The starting design is a 125-residue nanobody (VHH), modelled against a Streptomyces killer toxin-like beta/gamma crystallin domain-containing protein from Streptosporangiaceae. All the structures and binding effects described here are computed, and none is measured in a laboratory.

Target sequence: MAAAALAVGAGVTVLPAAPAWAANSECTVQNFWTTCSTGNLSAVNGWIEVTTFESYIGNPLCDASEIRWKVVDATNGHVVGRGTGATNRWRISGLTNSYYGRLDNCPRMTIRIHNS

Starting nanobody: DVQLVESGGGLVQPGGSLRLSCAASGRTVSTQTTGWFRQAPGKEREFVVAINRNGITYDAVSLEGRFTISRDNAKNTVYLQINSLRPEDTAVYYCASAGDADPYFSPGERDFDYWGQGTLVTVSS

Co-folded model of the target and the binder:
């Protein structure tokens, strides 16, 4: 929740609280669904890191190699990274905006993004 | 014809630094994604770092930021700066170019369709 922070004293104005900046955001594609998107994260340090993985071993609905993932600039819709398969944690640098991760095509797979 | 020619490999001491070069022809480093991979003896080739046409870079977090990619568009050349070298960095380093001029990057090996011959980096104790 953003809160106003007012200057407290003689008639202090409280300004809205800074947006809660999560260190990461993730989503897991539900059974019988094929897509999910994370929440947005600001690239506060100039980068977003991304990991994709199988949510549990032996997924009968989809193989980890079939994951399609992307990281999208939420302010303009531009894709800044994409790939297939489960990934180790990768850093995408040179970023200035707010971003979300998205999985397509595979239930029970997870994408996690980090800004710190 | 696409050619990628790596250079700058050699023998270095642990803790040292090395800069590798990848001179490209037939591909334009300012409009295509160029990356570095490495293959240590007995291991599979692994992704190290890449840069796309927008200057966005991609690196494996497990490498702890010791590998920095840059490019010189006038020379059509991409560089890999390797710092704080460790014996486990001993490998053949390959420059690779992605076939699509698409603005997004895929970190998998199969999205890179042209490969250099490699340059050997040996880190001794």
């Amino acid at each position: 929740m953003a809160a106003a922070a007012l200057a407290v004293g003689a008639g202090v104005t409280v300004l809205p609280a800074a947006p809660a900046w999560a260190a990461n955001s993730e989503c897991t594609v539900q059974n019988f669904w094929t897509t999910c998107s994370t929440g947005n994260l600001s690239a506060v340090n100039g980068w977003i890191e991304v990991t994709t993985f199988e949510s549990y071993i032996g997924n009968p609905l989809c193989d980890a190699s079939e994951i399609r993932w992307k990281v999208v600039d939420a302010t303009n819709g531009h894709v800044v990274g994409r790939g297939t398969g489960a990934t180790n944690r990768w850093r995408i640098s040179g970023l200035t905006n707010s971003y979300y991760g998205r999985l397509d095509n595979c239930p029970r797979m997870t994408i996690r993004i980090h800004n710190s | 014809d696409v050619q990628l020619v790596e250079s700058g490999g050699g023998l270095v001491q642990p803790g040292g630094s090395l800069r590798l070069s990848c001179a490209a022809s037939g591909r334009t480093v300012s409009t295509q994604t160029t990356g570095w991979f490495r293959q240590a003896p007995g291991k599979e080739r692994e992704f190290v770092v890449a840069i796309n046409r927008n200057g966005i870079t991609y690196d494996a977090v497990s490498l702890e930021g010791r590998f920095t990619i840059s490019r010189d568009n006038a020379k059509n050349t991409v560089y890999l700066q390797i710092n704080s070298l460790r014996p486990e960095d001993t490998a053949v380093y390959y420059c690779a170019s992605a076939g699509d001029a698409d603005p997004y990057f895929s970190p998998g090996e199969r999205d890179f369709d042209y490969w250099g011959q490699g340059t050997l980096v040996t880190v001794s104790s």

Residues are numbered sequentially along each chain, not by an antibody scheme. The nanobody's CDR2 and the framework just after it lie along a target strand, with binder Thr57, Asp59 and Val61 hydrogen-bonding, backbone to backbone, to target Ser93, Arg91 and Arg89 respectively. CDR3 meets another strand around target Arg82. Binder Phe47, Val61, Phe105 and Pro107 all rest against target Trp90. Each mutant is compared with the template, meaning the best design so far.

Binder Tyr58, in CDR2, leans on target Ile92 and hydrogen-bonds to the backbone of target Val80. If you tried Y58I, what outcome for binding would you anticipate?

Prediction: An improvement, and this mutant becomes the template. Ile58 gives up the hydrogen bond but nestles against target Trp69, Trp90 and Ile92, while binder Asp111 gains a salt bridge to target Arg82. A compact, nonpolar side chain probably suits this hydrophobic patch better than a long ring with a polar tip.

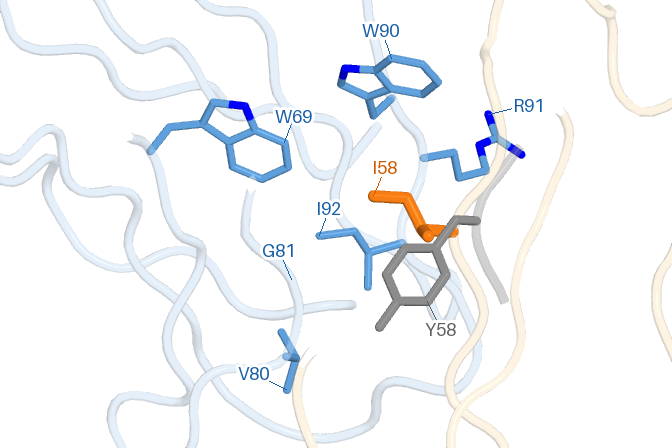
Y58I among target Trp69, Val80, Trp90 and Ile92, with the old side chain in gray, the new one in orange and target residues in blue. These views use one predicted model apiece and draw its polar contacts as dashes; the text goes by what most predictions agree on, which may be fewer bonds.

In CDR3, binder Ser106 lies against target Arg82 and hydrogen-bonds to its backbone. Should S106Y be considered a gain-of-binding replacement?

Prediction: No, binding is about neutral, and the template stays. Tyr106 loses the hydrogen bond and only grazes Arg82. The contacts do not explain why that loss costs so little.

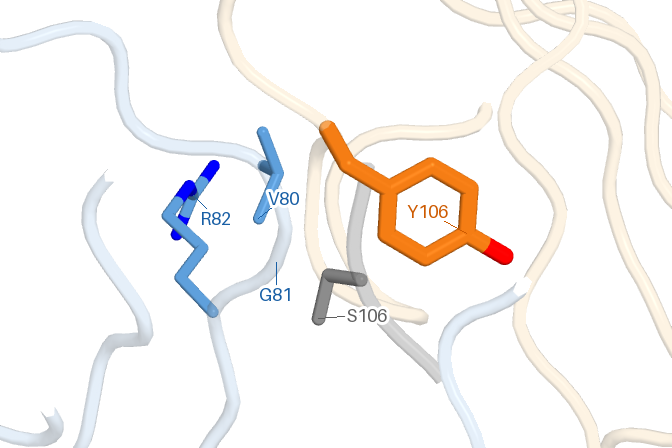
S106Y near target Val80, Gly81 and Arg82, with the old binder laid onto the new pose.

Binder Ile58 touches target Trp69, Trp90 and Ile92, and binder Pro107 shares both tryptophans. Does I58T with P107L improve binding, or is it a liability?

Prediction: It's a liability, and the pair is dropped. Thr58 keeps only Trp90, Leu107 merely brushes target Thr84, and binder Ser106 no longer rests on target Arg82. Thinner hydrophobic contact is the likely cause, though the blame cannot be divided between the replacements.

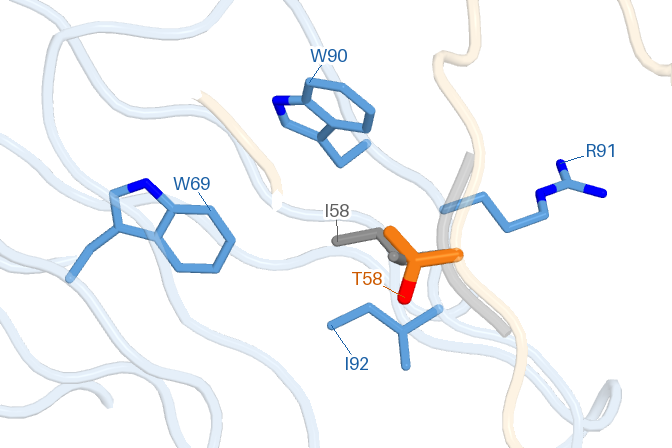
I58T beside target Trp69, Trp90, Arg91 and Ile92.

The backbone of binder Phe105, in CDR3, pairs with that of target Arg82. Does the F105E mutant represent an improvement in binding?

Prediction: No; binding is neither better nor worse, so the template keeps Phe105. Glu105 forms a salt bridge with Arg82 and touches target Val79. The loop rearranges: binder Tyr104 and Ser106 trade their packing for hydrogen bonds to the Val79 backbone, and binder Pro107 leaves target Trp90. The gains and losses seem to cancel.

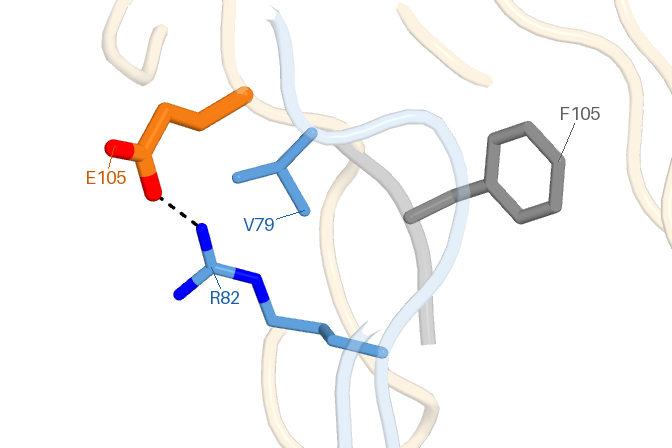
F105E with target Val79 and Arg82, the old binder superimposed on the new pose.

Binder Gly99, also in CDR3, has no lasting contact with the target, while Phe105 has its backbone bond to target Arg82. Is G99V together with F105L harmful or helpful?

Prediction: Helpful, apparently, and both replacements join Y58I in the template. Leu105 now pairs with the backbone of target Val80 as well as Arg82, although binder Ser106 loses its packing against Arg82. Val99 still makes no steady contact. Leucine may let the loop settle closer to the strand, and valine may stiffen it, but neither is tested alone.

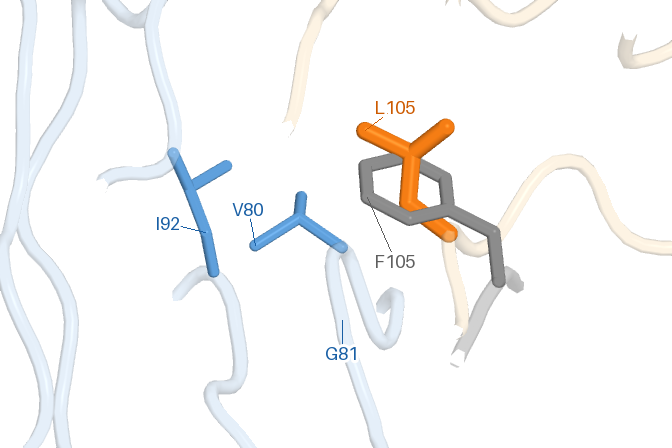
F105L next to target Val80, Gly81 and Ile92.

In this new template, binder Ser106 still hydrogen-bonds to the backbone of target Arg82. If you tried S106Y here, what would you anticipate?

Prediction: A decline, so serine stays. Tyr106 only skims target Arg82 and Gly83, and binder Leu105 loses its backbone bond to target Val80. The earlier template had no such bond to lose, which may be why the same bulky replacement is neutral there.

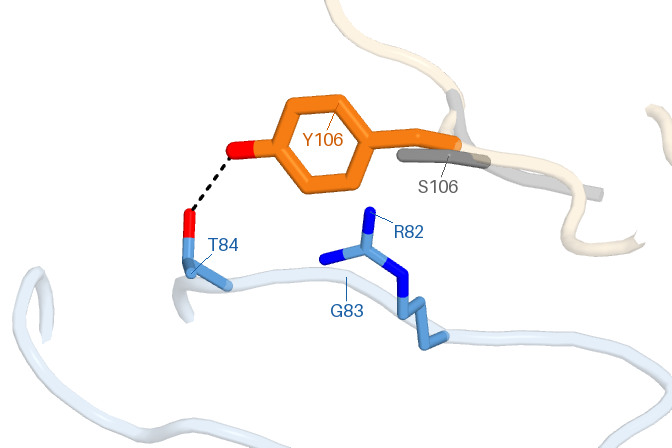
S106Y alongside target Arg82, Gly83 and Thr84.

Binder Gly108, further along CDR3, does not consistently touch the target. Should G108D be considered a gain-of-binding replacement?

Prediction: No, binding is neutral, and the template is unchanged. Asp108 and binder Arg110 both gain hydrogen bonds to target Thr84. Such bonds may do little more than replace those that polar groups already make with water.

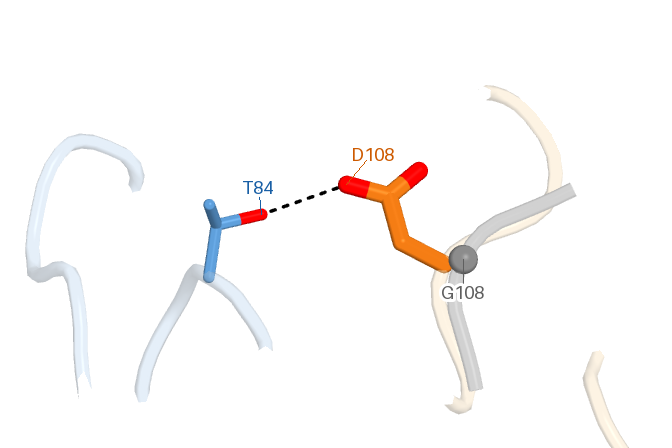
G108D with target Thr84.

Binder Ile56, in CDR2, rests on target Leu95, and binder Pro103, in CDR3, just reaches target Val79. Does I56L with P103G improve binding, or is it a liability?

Prediction: Neither; it's neutral, and the pair is not kept. Leu56 spreads over target Val80, Gly94 and Leu95, while Gly103 remains at the fringe of Val79. One aliphatic side chain appears to serve about as well as the other at position 56.

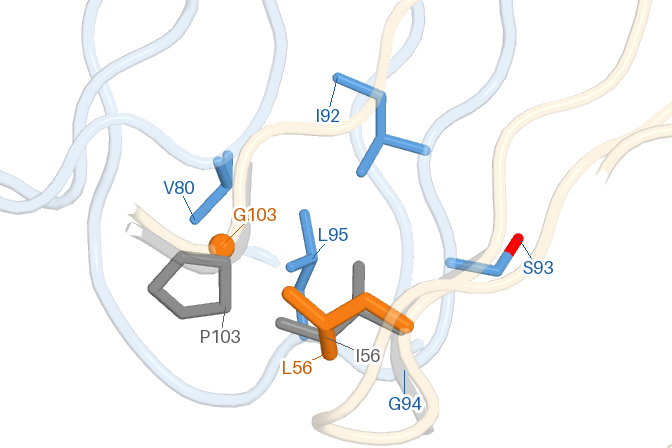
I56L and P103G, with target Val80, Ile92, Gly94 and Leu95.

The next mutant changes only binder Pro103, with its faint contact to target Val79. Does P103G alone represent an improvement in binding?

Prediction: No; binding is neither better nor worse, and proline remains. Gly103 has no stable contact with the target. The interface seems to depend little on either the proline's touch or its rigidity.

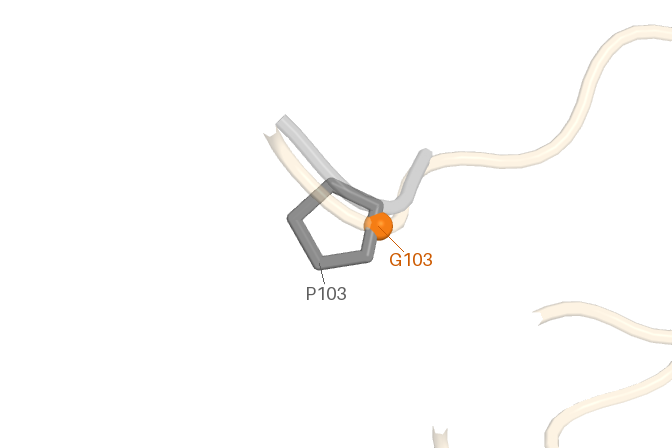
P103G, with no target residue close enough to be drawn.

Binder Ile58 sits against target Trp90 and Ile92 in the current template. Is I58L harmful or helpful?

Prediction: Neither, apparently, and isoleucine is retained. Leu58 holds on to Trp90 but not Ile92. Having the same size and nonpolar character, it probably covers the patch well enough.

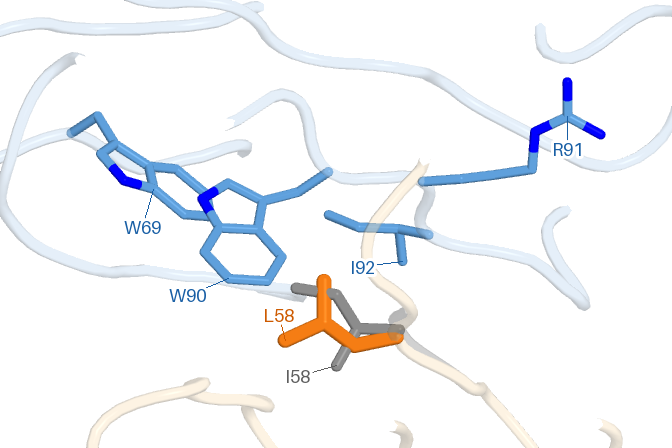
I58L amid target Trp69, Trp90, Arg91 and Ile92.

Binder Ser106 bonds to the backbone of target Arg82, whereas binder Arg110, in CDR3, has no regular partner on the target. If you tried S106Y with R110Y, what outcome would you anticipate?

Prediction: A decline, and neither is carried forward. Tyr106 lies against Arg82 without the hydrogen bond, and Tyr110 finds no steady contact. Binder Leu105 again loses its bond to target Val80, and binder Pro107 slips off target Trp69. Since S106Y alone is also unfavorable in this template, it could account for the result.

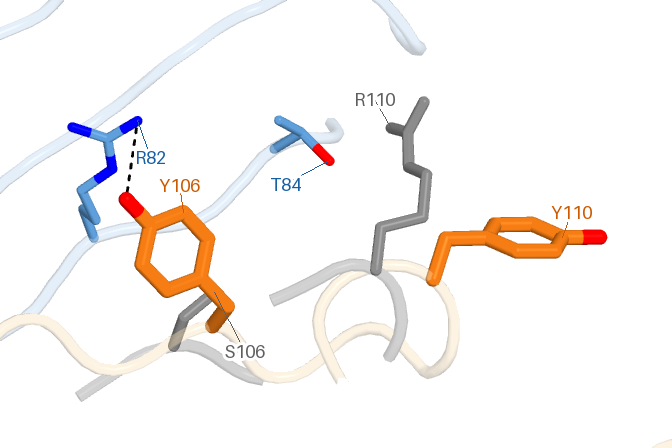
S106Y and R110Y, with target Arg82 and Thr84.

Binder Ile58 contacts target Trp90 and Ile92, while binder Tyr104, in CDR3, spans target Val79, Val80 and Arg82. Should I58F with Y104W be considered a gain-of-binding mutant?

Prediction: No, it loses binding by a wide margin, and the template stands. Phe58 keeps the same partners, but Trp104 shifts to target Val80 and Gly81. The hydrogen bonds from binder Leu105 to Val80 and from binder Ser106 to Arg82 disappear. The larger rings may pry CDR3 away from its strand, though either replacement could be responsible.

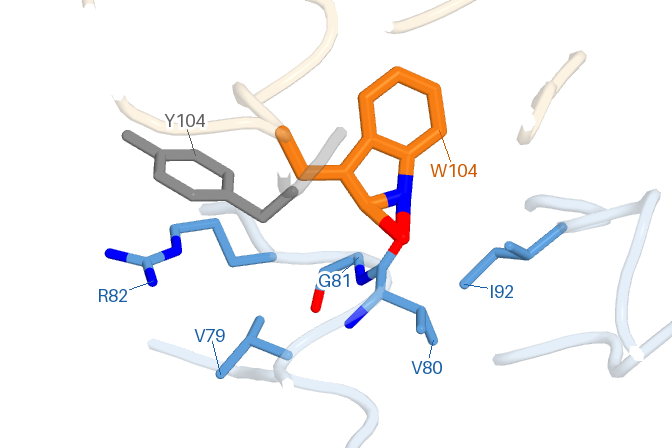
Y104W by target Val79, Val80, Gly81 and Arg82.

Binder Asp59, in CDR2, pairs through its backbone with target Arg91. Does D59I improve binding, or is it a liability?

Prediction: Neither; it's neutral, and aspartate stays. Ile59 makes the same backbone bond, which probably explains why so different a side chain is tolerated. Binder Glu64 gains packing and a salt bridge with Arg91, without a clear predicted benefit.

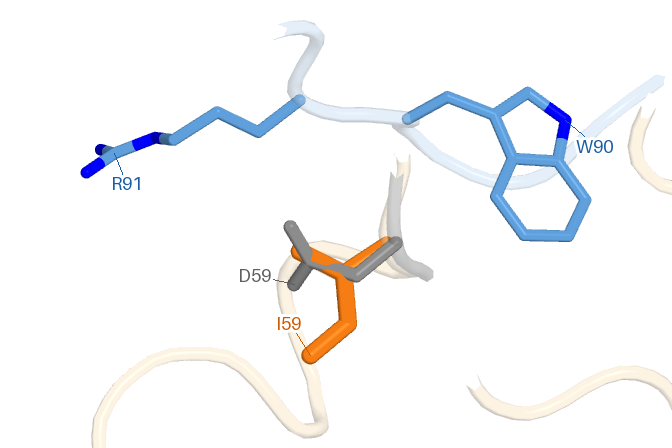
D59I near target Trp90 and Arg91.

Back at binder Ile58, the neighbors are target Trp90 and Ile92. Does the I58H mutant represent an improvement in binding?

Prediction: No, a large regression, and it is discarded. The nanobody can no longer be placed reliably on the target, so no new contacts can be described. A polar, flat imidazole is plausibly a poor match for this hydrophobic patch.

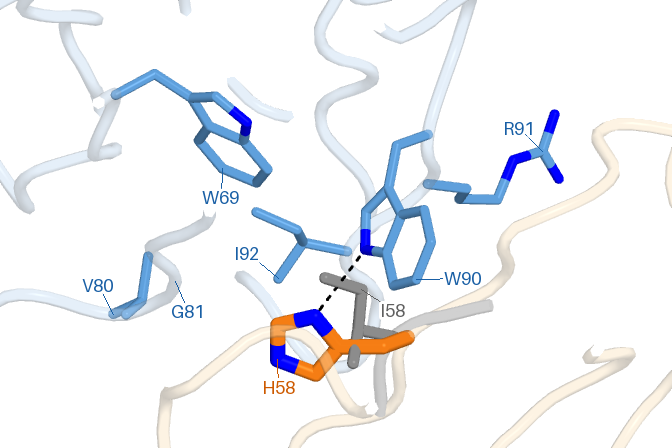
I58H, with target Trp69, Val80, Trp90 and Ile92.

Binder Ile58 rests on target Trp90 and Ile92, and binder Leu105 pairs with the backbone of target Val80 and Arg82. Is I58F combined with L105V harmful or helpful?

Prediction: Very harmful, apparently, and the template is kept. The modelled arrangement is too uncertain for contacts to explain why. Both mutants carrying Phe58 fare very badly, which casts suspicion on the ring, but each also has another replacement.

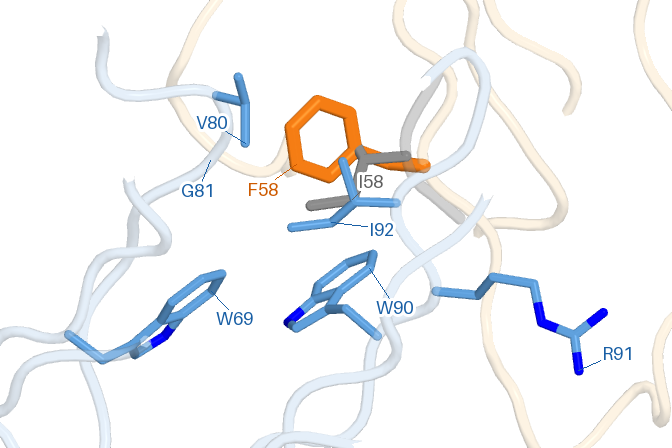
I58F, with target Trp69, Val80, Trp90 and Ile92.

Tyrosine in place of binder Ile58, beside target Trp90 and Ile92, restores the starting residue while keeping Val99 and Leu105. If you tried I58Y, what outcome would you anticipate?

Prediction: A steep decline, so isoleucine stays. No trustworthy binding arrangement emerges. The predicted benefit of the CDR3 replacements evidently cannot make up for tyrosine here, which fits the idea that this site prefers an aliphatic side chain to a ring.

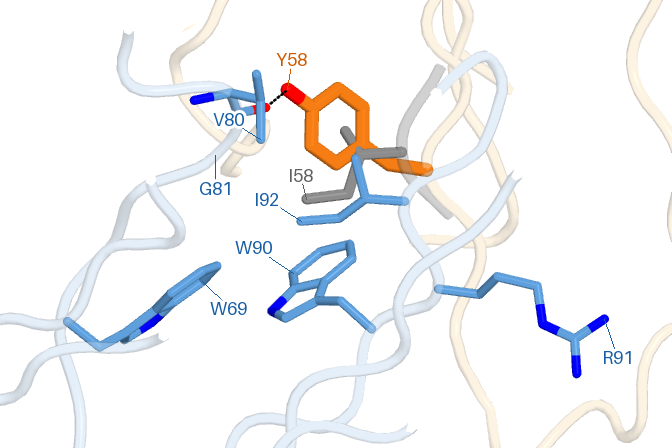
I58Y, with target Trp69, Val80, Trp90 and Ile92.

The best design overall carries Y58I, G99V and F105L. It is predicted to bind far better than the starting nanobody, and its interface is modelled with confidence.

Final nanobody: DVQLVESGGGLVQPGGSLRLSCAASGRTVSTQTTGWFRQAPGKEREFVVAINRNGITIDAVSLEGRFTISRDNAKNTVYLQINSLRPEDTAVYYCASAVDADPYLSPGERDFDYWGQGTLVTVSS

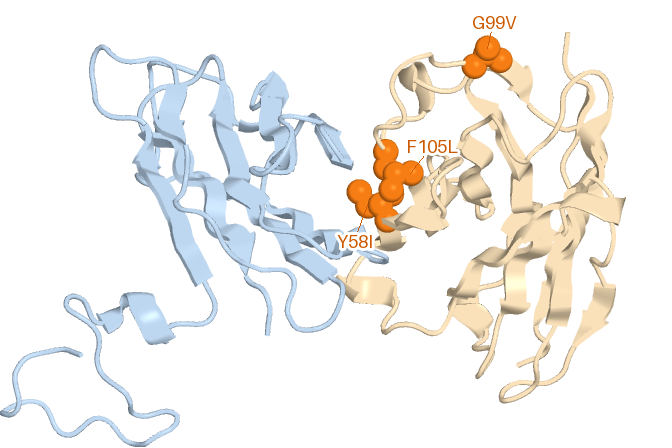
The whole final complex, with the target in pale blue, the binder in pale orange and the side chains that differ from the start as orange spheres.

For this target, the predictions favor a binder that pairs with the backbone of two strands and covers the hydrophobic surface formed by target Trp69, Trp90 and Ile92. Binder positions 57, 59 and 61 follow the strand from target Arg89 to Ser93, while binder Phe47, Ala60, Val61 and Pro107 gather around Trp90. The clearest preference is at binder position 58, which calls for a medium-sized aliphatic side chain, isoleucine or leucine. Along the strand holding target Val80 and Arg82, the favored CDR3 has Tyr104 for packing, Leu105 (introduced together with Val99) for backbone pairing, and the small, hydrogen-bonding Ser106.

The predictions argue against histidine or tyrosine at binder position 58, and against tyrosine at 106 once the loop pairs with target Val80. Phe58, Thr58, Trp104, Val105 and Leu107 are suspect, though each appears only in a double mutant. Binder positions 56, 59, 103 and 108 tolerate the replacements tried, and extra salt bridges or side-chain hydrogen bonds bring no predicted gain on their own.